Biochemist: The starting design is a nanobody against a bacterial DUF35 domain-containing protein.

The target is: MTTERDYDKLLTVALDKAMPYDWSIGLHGSMFFQEIRENQRFVGIRCPKCNKVYVPPRRVCGPCYTEMDELVPLSDTGILRAFSTVNYPFIDPNTGGQRPVPYTYGYIQMDGADNIFSHIINETDVSKIEVGMRLKAVFKPKEEMQGHITDIIHFDIIS

The nanobody, numbered sequentially along its chain, is: QVQLVESGGGLVQTGDSLRLSCAASGRTISNDGMGWFRQAPGKERELVAAITSDGRLTYYADFAKGRFTISRDNAKNMLYLRMSSLKPEDTAVYYCAAAERKSIMLKEKRYDYWGQGTQVTVSS

The two are predicted to dock like this:
Amino acid sequence: MTTERDYDKLLTVALDKAMPYDWSIGLHGSMFFQEIRENQRFVGIRCPKCNKVYVPPRRVCGPCYTEMDELVPLSDTGILRAFSTVNYPFIDPNTGGQRPVPYTYGYIQMDGADNIFSHIINETDVSKIEVGMRLKAVFKPKEEMQGHITDIIHFDIIS
Amino acid sequence: QVQLVESGGGLVQTGDSLRLSCAASGRTISNDGMGWFRQAPGKERELVAAITSDGRLTYYADFAKGRFTISRDNAKNMLYLRMSSLKPEDTAVYYCAAAERKSIMLKEKRYDYWGQGTQVTVSS
Repeated sequence: MTTERDYDKLLTVALDKAMPYDWSIGLHGSMFFQEIRENQRFVGIRCPKCNKVYVPPRRVCGPCYTEMDELVPLSDTGILRAFSTVNYPFIDPNTGGQRPVPYTYGYIQMDGADNIFSHIINETDVSKIEVGMRLKAVFKPKEEMQGHITDIIHFDIIS
Repeated sequence: QVQLVESGGGLVQTGDSLRLSCAASGRTISNDGMGWFRQAPGKERELVAAITSDGRLTYYADFAKGRFTISRDNAKNMLYLRMSSLKPEDTAVYYCAAAERKSIMLKEKRYDYWGQGTQVTVSS
């Protein structure tokens, strides 16, 4: 689920009323945005039962029904597993507003993580996008960061 | 065998700073995630801060953010906690802990080695 958090309210969220039930940033969300702000990289969390690493960190491993407590530093790179280019103006699930079209939404497996992280890809020409391409996150300048998913501007294709 | 020994505690006044140290022996902690815990009288022990084996990721409890700094010196086999802007509610026994995993562990049960603690008392 790509829009798990919204910093306030109402959370409002992008995609449906069944969005993540923890509408506050919480400990796990705080660590995610802190690492982005301080070191421009990601942090995941590992399940003690299945050893899968999830990004962003979350409290419970769904399949194992167990609380997760092992924070794992990750990088800022990943691999593109799927994508969708949007040509009609919808509500952007990350911002709750309209994003200029066209834009490309990528389904990204961050290096060292086992789940999918969704975000904007910095390429709208579908002929230049291929599953399996390497991606690198591009961040806002630290002084502009707000502790929100849009602190990650987009992912660049790097090979 | 493996020992973690805390030092640097004491009686201080509100607003003061302290630096706690944890010396490890019997084991090289350079491959261990480390944490500082505290226990106030009548309360359960709680995580204050944690740090990965290589020092690249740190965690702070909400009450510690902006006031406390965890660090380590793997060459000296040492862990540190610098505490500033101390308040009476920071009064507790502070414990150093090590896990046999390189990552940060958020729960005390994941830590394998523990010190005996050092008392920090903050007066009004």

How does it sit?

Structural biologist: Its CDR3 runs along a target strand, with backbone hydrogen bonds from I104 to the target's L71 and from L106 to D69 in the adjoining loop. The binder's R101, K107 and R110 form salt bridges with E70, E67 and D69, respectively. In CDR2, L57 and Y59 rest on a helical patch around the target's M31. All structures and binding effects here are computed predictions, not measurements.

Biochemist: Would a mutant with Y59F, L106G and K107R outcompete the starting design?

Structural biologist: No, it would plausibly lose badly, and it has no reliable pose. Glycine removes the side chain that touches the target's D69 and L71 and may loosen the loop, but any of the substitutions could be responsible.

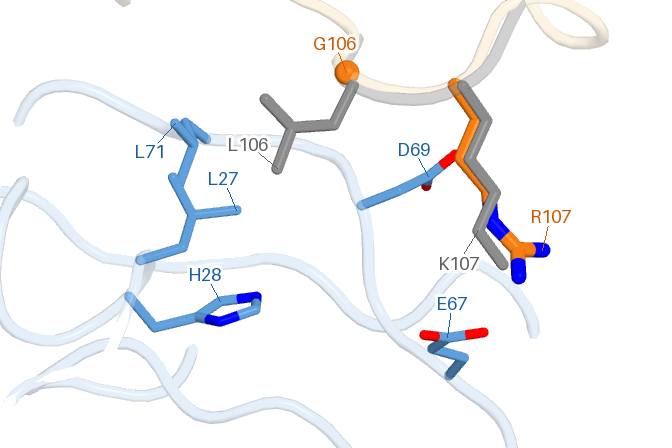
K107R and L106G overlaid on the earlier pose near E67, D69 and L71, with old side chains gray, new ones orange and target residues blue. Only one of the repeated predictions is pictured each time, with dashes for its possible hydrogen bonds; some don't hold up in repeat predictions, and the text doesn't count them.

Biochemist: How does predicted affinity change with R56K, S103T and I104L?

Structural biologist: It rises, so this becomes the parent sequence. T103 keeps serine's hydrogen bond to the target's E70 and, a methyl group larger, also touches V72. L104 retains the backbone pairing with L71. Position 56 shifts its backbone hydrogen bond from R41 to N39, and the binder's T58 gains one to Q34. The credit can't be divided.

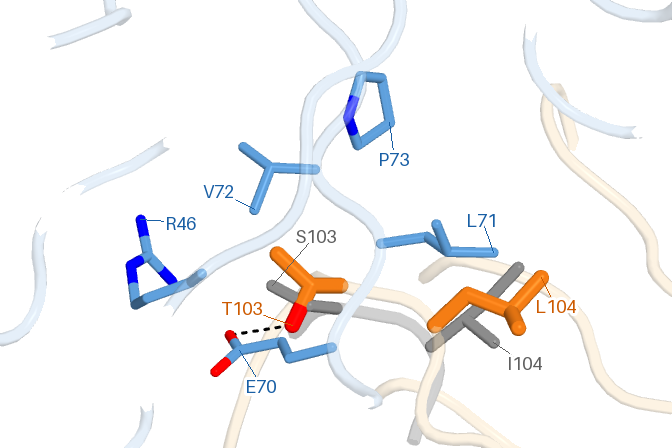
S103T and I104L beside the target's E70, L71 and V72.

Biochemist: Rank T58W, in CDR2, against the parent sequence.

Structural biologist: The mutant appears stronger in the prediction and is carried forward. Tryptophan preserves the backbone bond to Q34 and lays its broad ring against the target's helical Q34 and E38. That extra packing probably outweighs a lost salt bridge between the binder's R110 and E70.

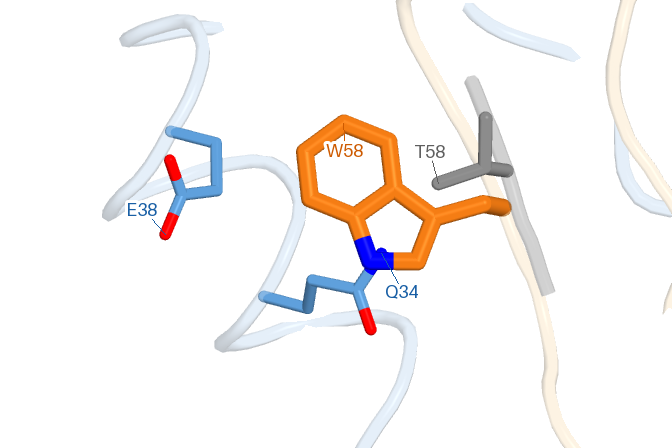
T58W with the target's Q34 and E38.

Biochemist: Which way does affinity move with T28S, K102E and L104I?

Structural biologist: Downward, by prediction. Binder positions 28, in CDR1, and 102 make no lasting contact before or after, and isoleucine still pairs with the target's L71. L106 even gains packing on L71 and R110 regains E70, so the contacts don't explain the loss.

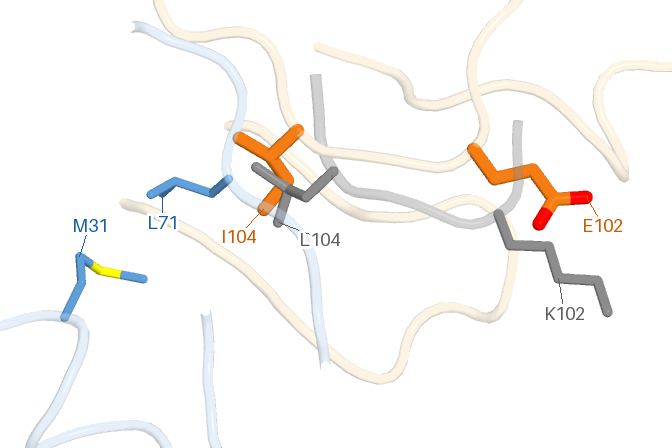
L104I and K102E, with the target's M31 and L71.

Biochemist: Would L57I, R101L and L106D together beat the parent sequence?

Structural biologist: No, they are expected to lose heavily, with no dependable pose. Leucine at 101 cannot form a salt bridge with the target's E70, and aspartate at 106 brings negative charge beside D69. Either could hurt, as could reshaping residue 57 against M31 and E35.

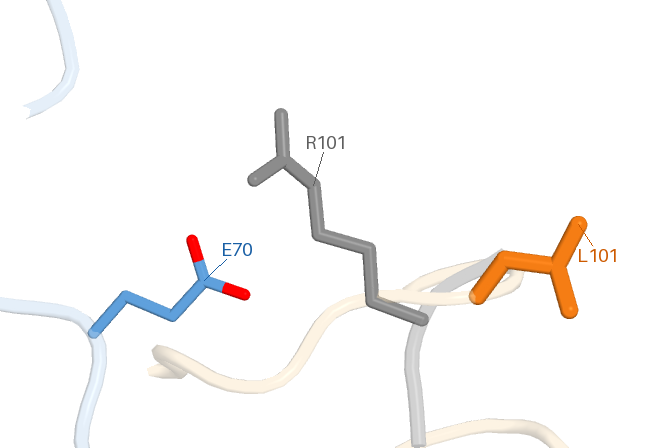
R101L overlaid on the earlier pose near the target's E70.

Biochemist: What does L104V alone do to predicted affinity?

Structural biologist: It falls steeply, and the placement becomes uncertain. Leucine both pairs with the target's L71 and packs against it. Valine is shorter and branches next to the backbone, so it may fit that surface poorly.

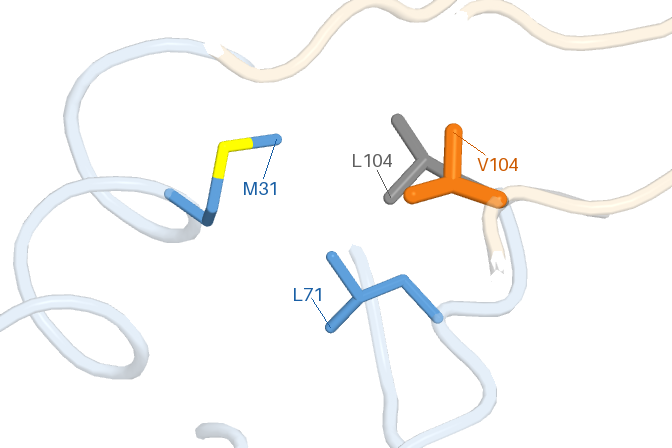
L104V near the target's M31 and L71.

Biochemist: Which binds more strongly, the parent sequence or a mutant with Y59F, L104D and L106A?

Structural biologist: The parent sequence, by a wide predicted margin; the mutant finds no convincing pose. Aspartate puts charge where leucine meets the target's L71, alanine probably cannot reach L27 as L106 does, and residue 59 loses its hydroxyl. Their effects can't be separated.

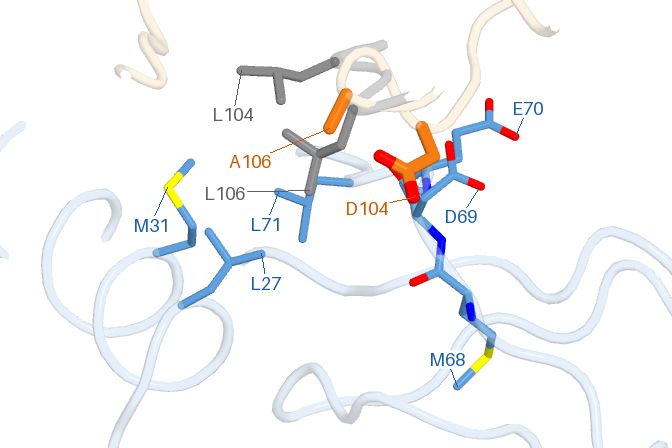
L104D and L106A overlaid on the earlier pose near the target's L27, D69 and L71.

Biochemist: Where does L106R take affinity?

Structural biologist: Far downward in the model. Arginine still touches the target's L27 and D69, but the backbone hydrogen bond to D69 disappears, as does the binder's R110 packing there. Despite the acid nearby, this position seems to need leucine's nonpolar shape more than a positive charge.

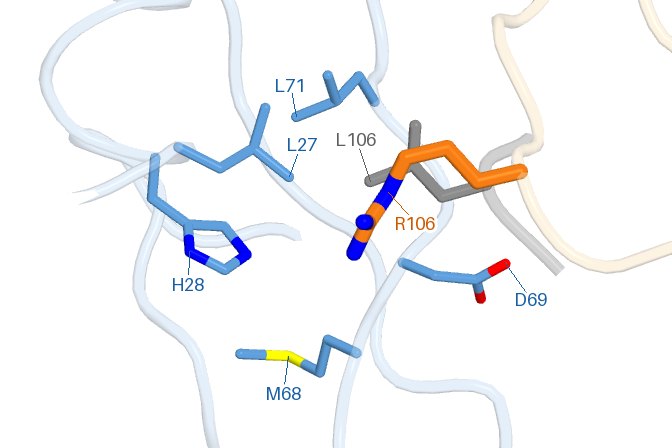
L106R near the target's L27 and D69.

Biochemist: Would R110T outcompete the parent sequence?

Structural biologist: No, it would plausibly trail far behind. Threonine still touches the target's D69 but gives up the salt bridge and the packing on P48. Elsewhere, the binder's W58 loses its packing and D54 its salt bridge to R41. New contacts from L57 and T103 apparently don't compensate.

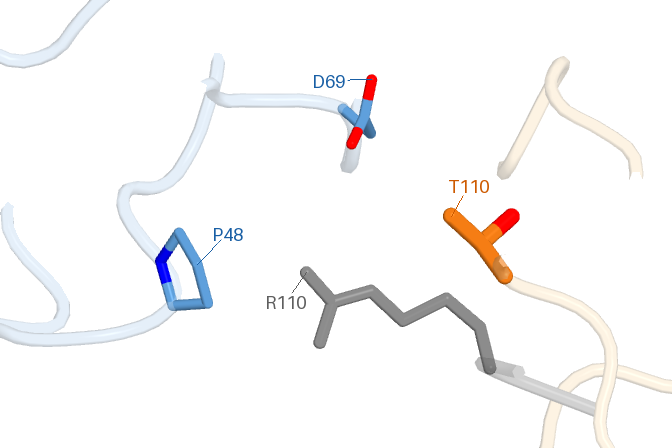
R110T with the target's P48 and D69.

Biochemist: How does predicted affinity respond to R101T, L106V and R110S?

Structural biologist: It drops sharply, and no pose is trustworthy. The arginines that pair with the target's E70 and D69 are both gone, and the side chain facing L27 shrinks. Poorer charge complementarity is a likely contributor.

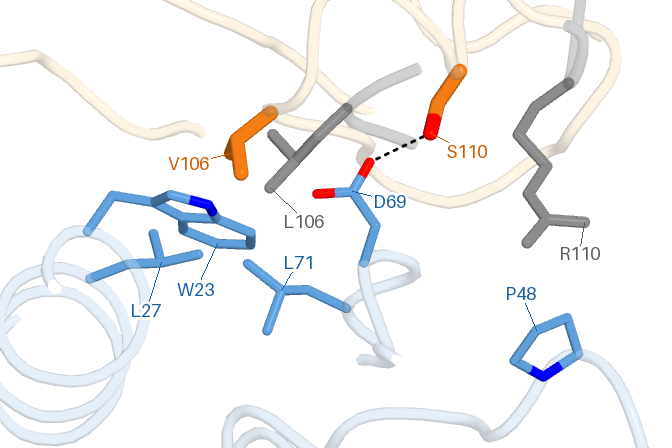
L106V and R110S near the target's L27, P48 and D69.

Biochemist: How do D54E, T103R and K107H rank against the parent sequence?

Structural biologist: Far below it in predicted strength, without a settled pose. Arginine may crowd threonine's spot by the target's E70 and V72. Histidine, mostly neutral, is a poor replacement for lysine opposite E67, and glutamate lengthens the acid paired with R41. None is singled out.

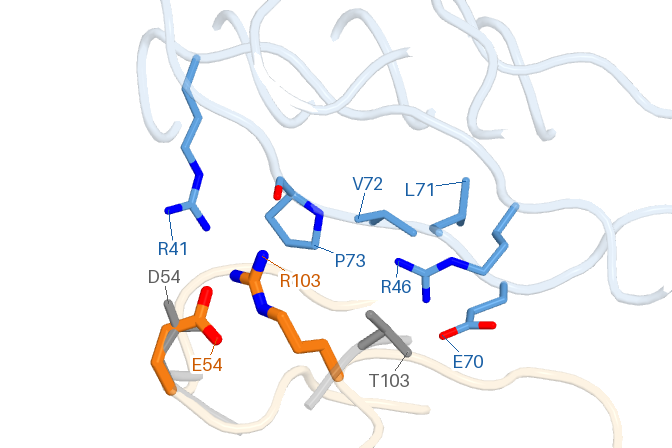
T103R and D54E overlaid on the earlier pose near the target's R41, E70 and V72.

Biochemist: Which direction does affinity go with R110Q?

Structural biologist: Steeply down, as modelled, with no reliable placement. Glutamine is fairly long and polar but cannot form a salt bridge with the target's D69. Together with R110T, this suggests arginine's charge and reach both matter.

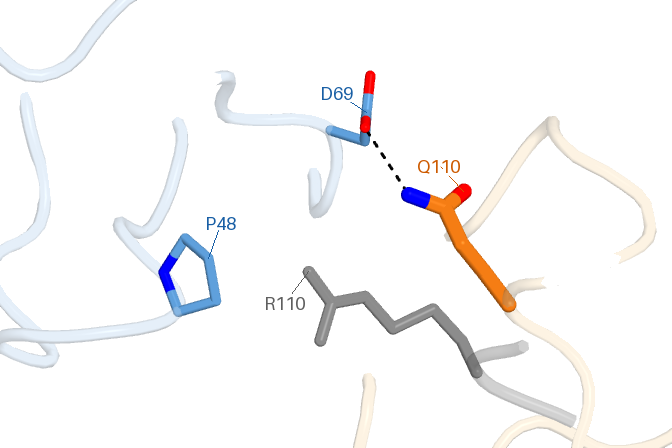
R110Q near the target's P48 and D69.

Biochemist: Would T103I win against the parent sequence?

Structural biologist: No, a large loss is predicted, and the pose is doubtful. Isoleucine branches like threonine but is bulkier and lacks the hydroxyl. Serine and threonine both hydrogen-bond to the target's E70, so that bond probably matters.

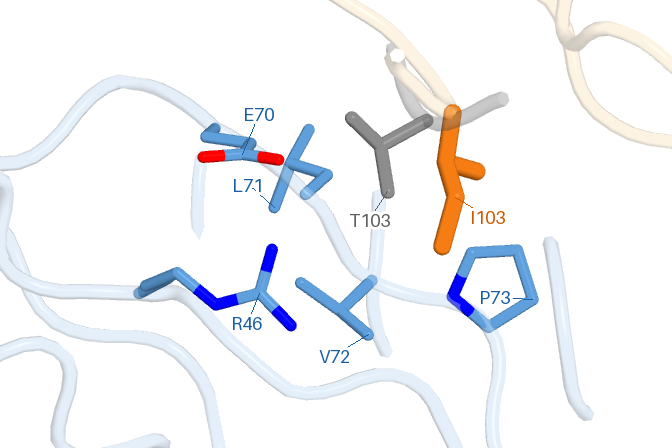
T103I overlaid on the earlier pose near the target's E70 and V72.

Biochemist: What is the predicted effect of L106D by itself?

Structural biologist: Affinity plunges, and no clear pose emerges. Aspartate presumably suits neither the target's nonpolar L27 nor its acidic D69. This substitution could be enough to explain the earlier loss alongside L57I and R101L.

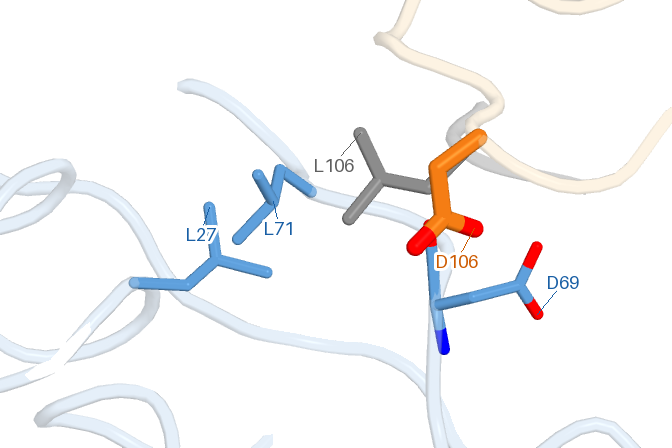
L106D overlaid on the earlier pose near the target's L27 and D69.

Biochemist: Compare Y59W, T103V and L104P with the parent sequence.

Structural biologist: The parent sequence is expected to bind far more strongly; the mutant can't be placed with confidence. Proline has no amide hydrogen for pairing with the target's L71, valine has no hydroxyl for E70, and tryptophan may crowd L27 and M31. Each is a suspect.

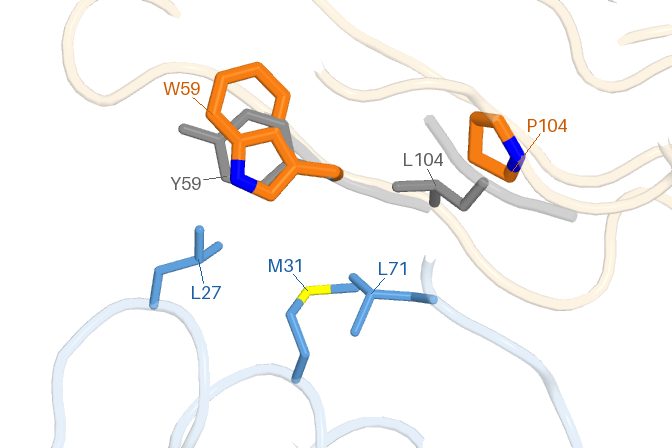
Y59W and L104P overlaid on the earlier pose near the target's L27, M31 and L71.

Biochemist: Which way does L104I move affinity on its own?

Structural biologist: Far downward, by prediction. The pairing with the target's L71 survives, but the binder's W58 loses Q34 packing and L106 trades L27 for L71, while R110 regains E70. Isoleucine gives a pose, as in the starting design, yet this result and valine's suggest that branching beside the backbone fits less well.

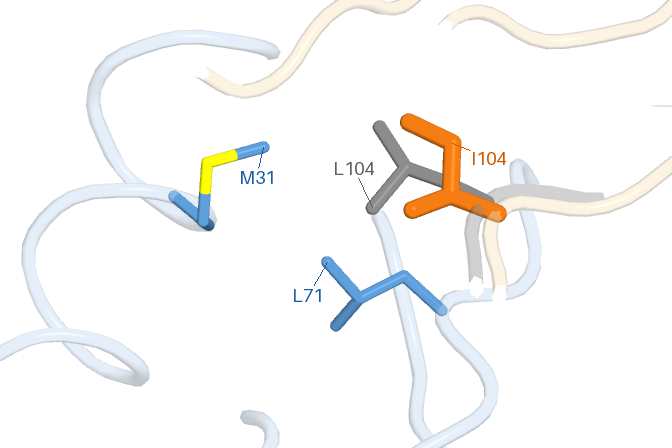
L104I near the target's M31 and L71.

Biochemist: Would L57S, K102E and M105I together outcompete the parent sequence?

Structural biologist: Yes, plausibly, and all are kept. Serine exchanges leucine's packing on the target's M31 and E35 for hydrogen bonds to E35 and R41, which may suit those charged neighbours better. I105 packs on E70 as methionine does, and E102 makes no lasting contact. The binder's L106 gains L71, while D54 loses its salt bridge and K107 its backbone bond to D69. No substitution can claim the gain alone.

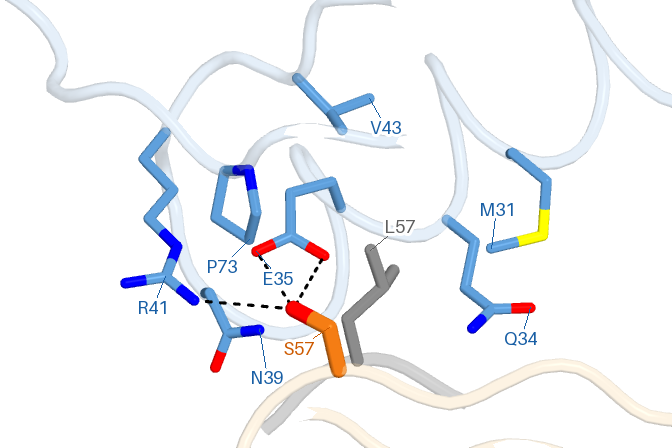
L57S near the target's M31, E35 and R41.

Biochemist: Which design is best overall?

Structural biologist: That one, carrying R56K, L57S, T58W, K102E, S103T, I104L and M105I. It is predicted to bind far better than the starting design, with a confidently modelled interface.

Its sequence is: QVQLVESGGGLVQTGDSLRLSCAASGRTISNDGMGWFRQAPGKERELVAAITSDGKSWYYADFAKGRFTISRDNAKNMLYLRMSSLKPEDTAVYYCAAAERETLILKEKRYDYWGQGTQVTVSS

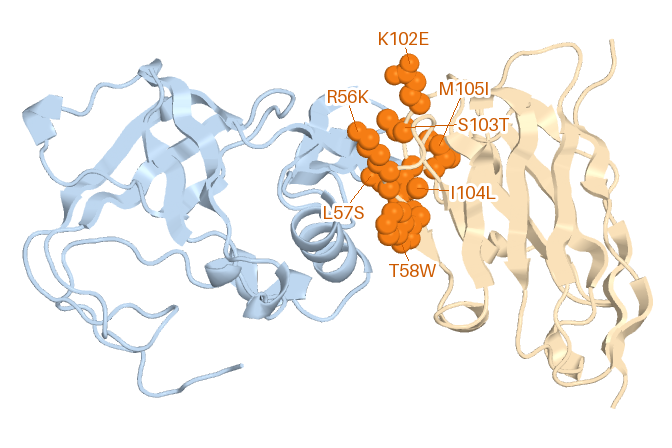
The final complex, with the target pale blue, the binder pale orange and side chains that differ from the start as orange spheres.

Biochemist: What does this target want from a binder?

Structural biologist: The predictions favor a CDR3 whose backbone pairs with the target's L71 and D69, with leucines at 104 and 106, a small hydroxyl side chain at 103 for E70, and arginine at 110 for D69. R101 also pairs with E70, though it never changes alone. In CDR2, they favor tryptophan at 58 against Q34 and E38. Y59 on L27 and M31, and S57 bonding to E35 and R41, belong to the best design, but their separate value is unresolved. They disfavor valine or isoleucine at 104, either charge at 106, a nonpolar residue at 103 and a neutral one at 110.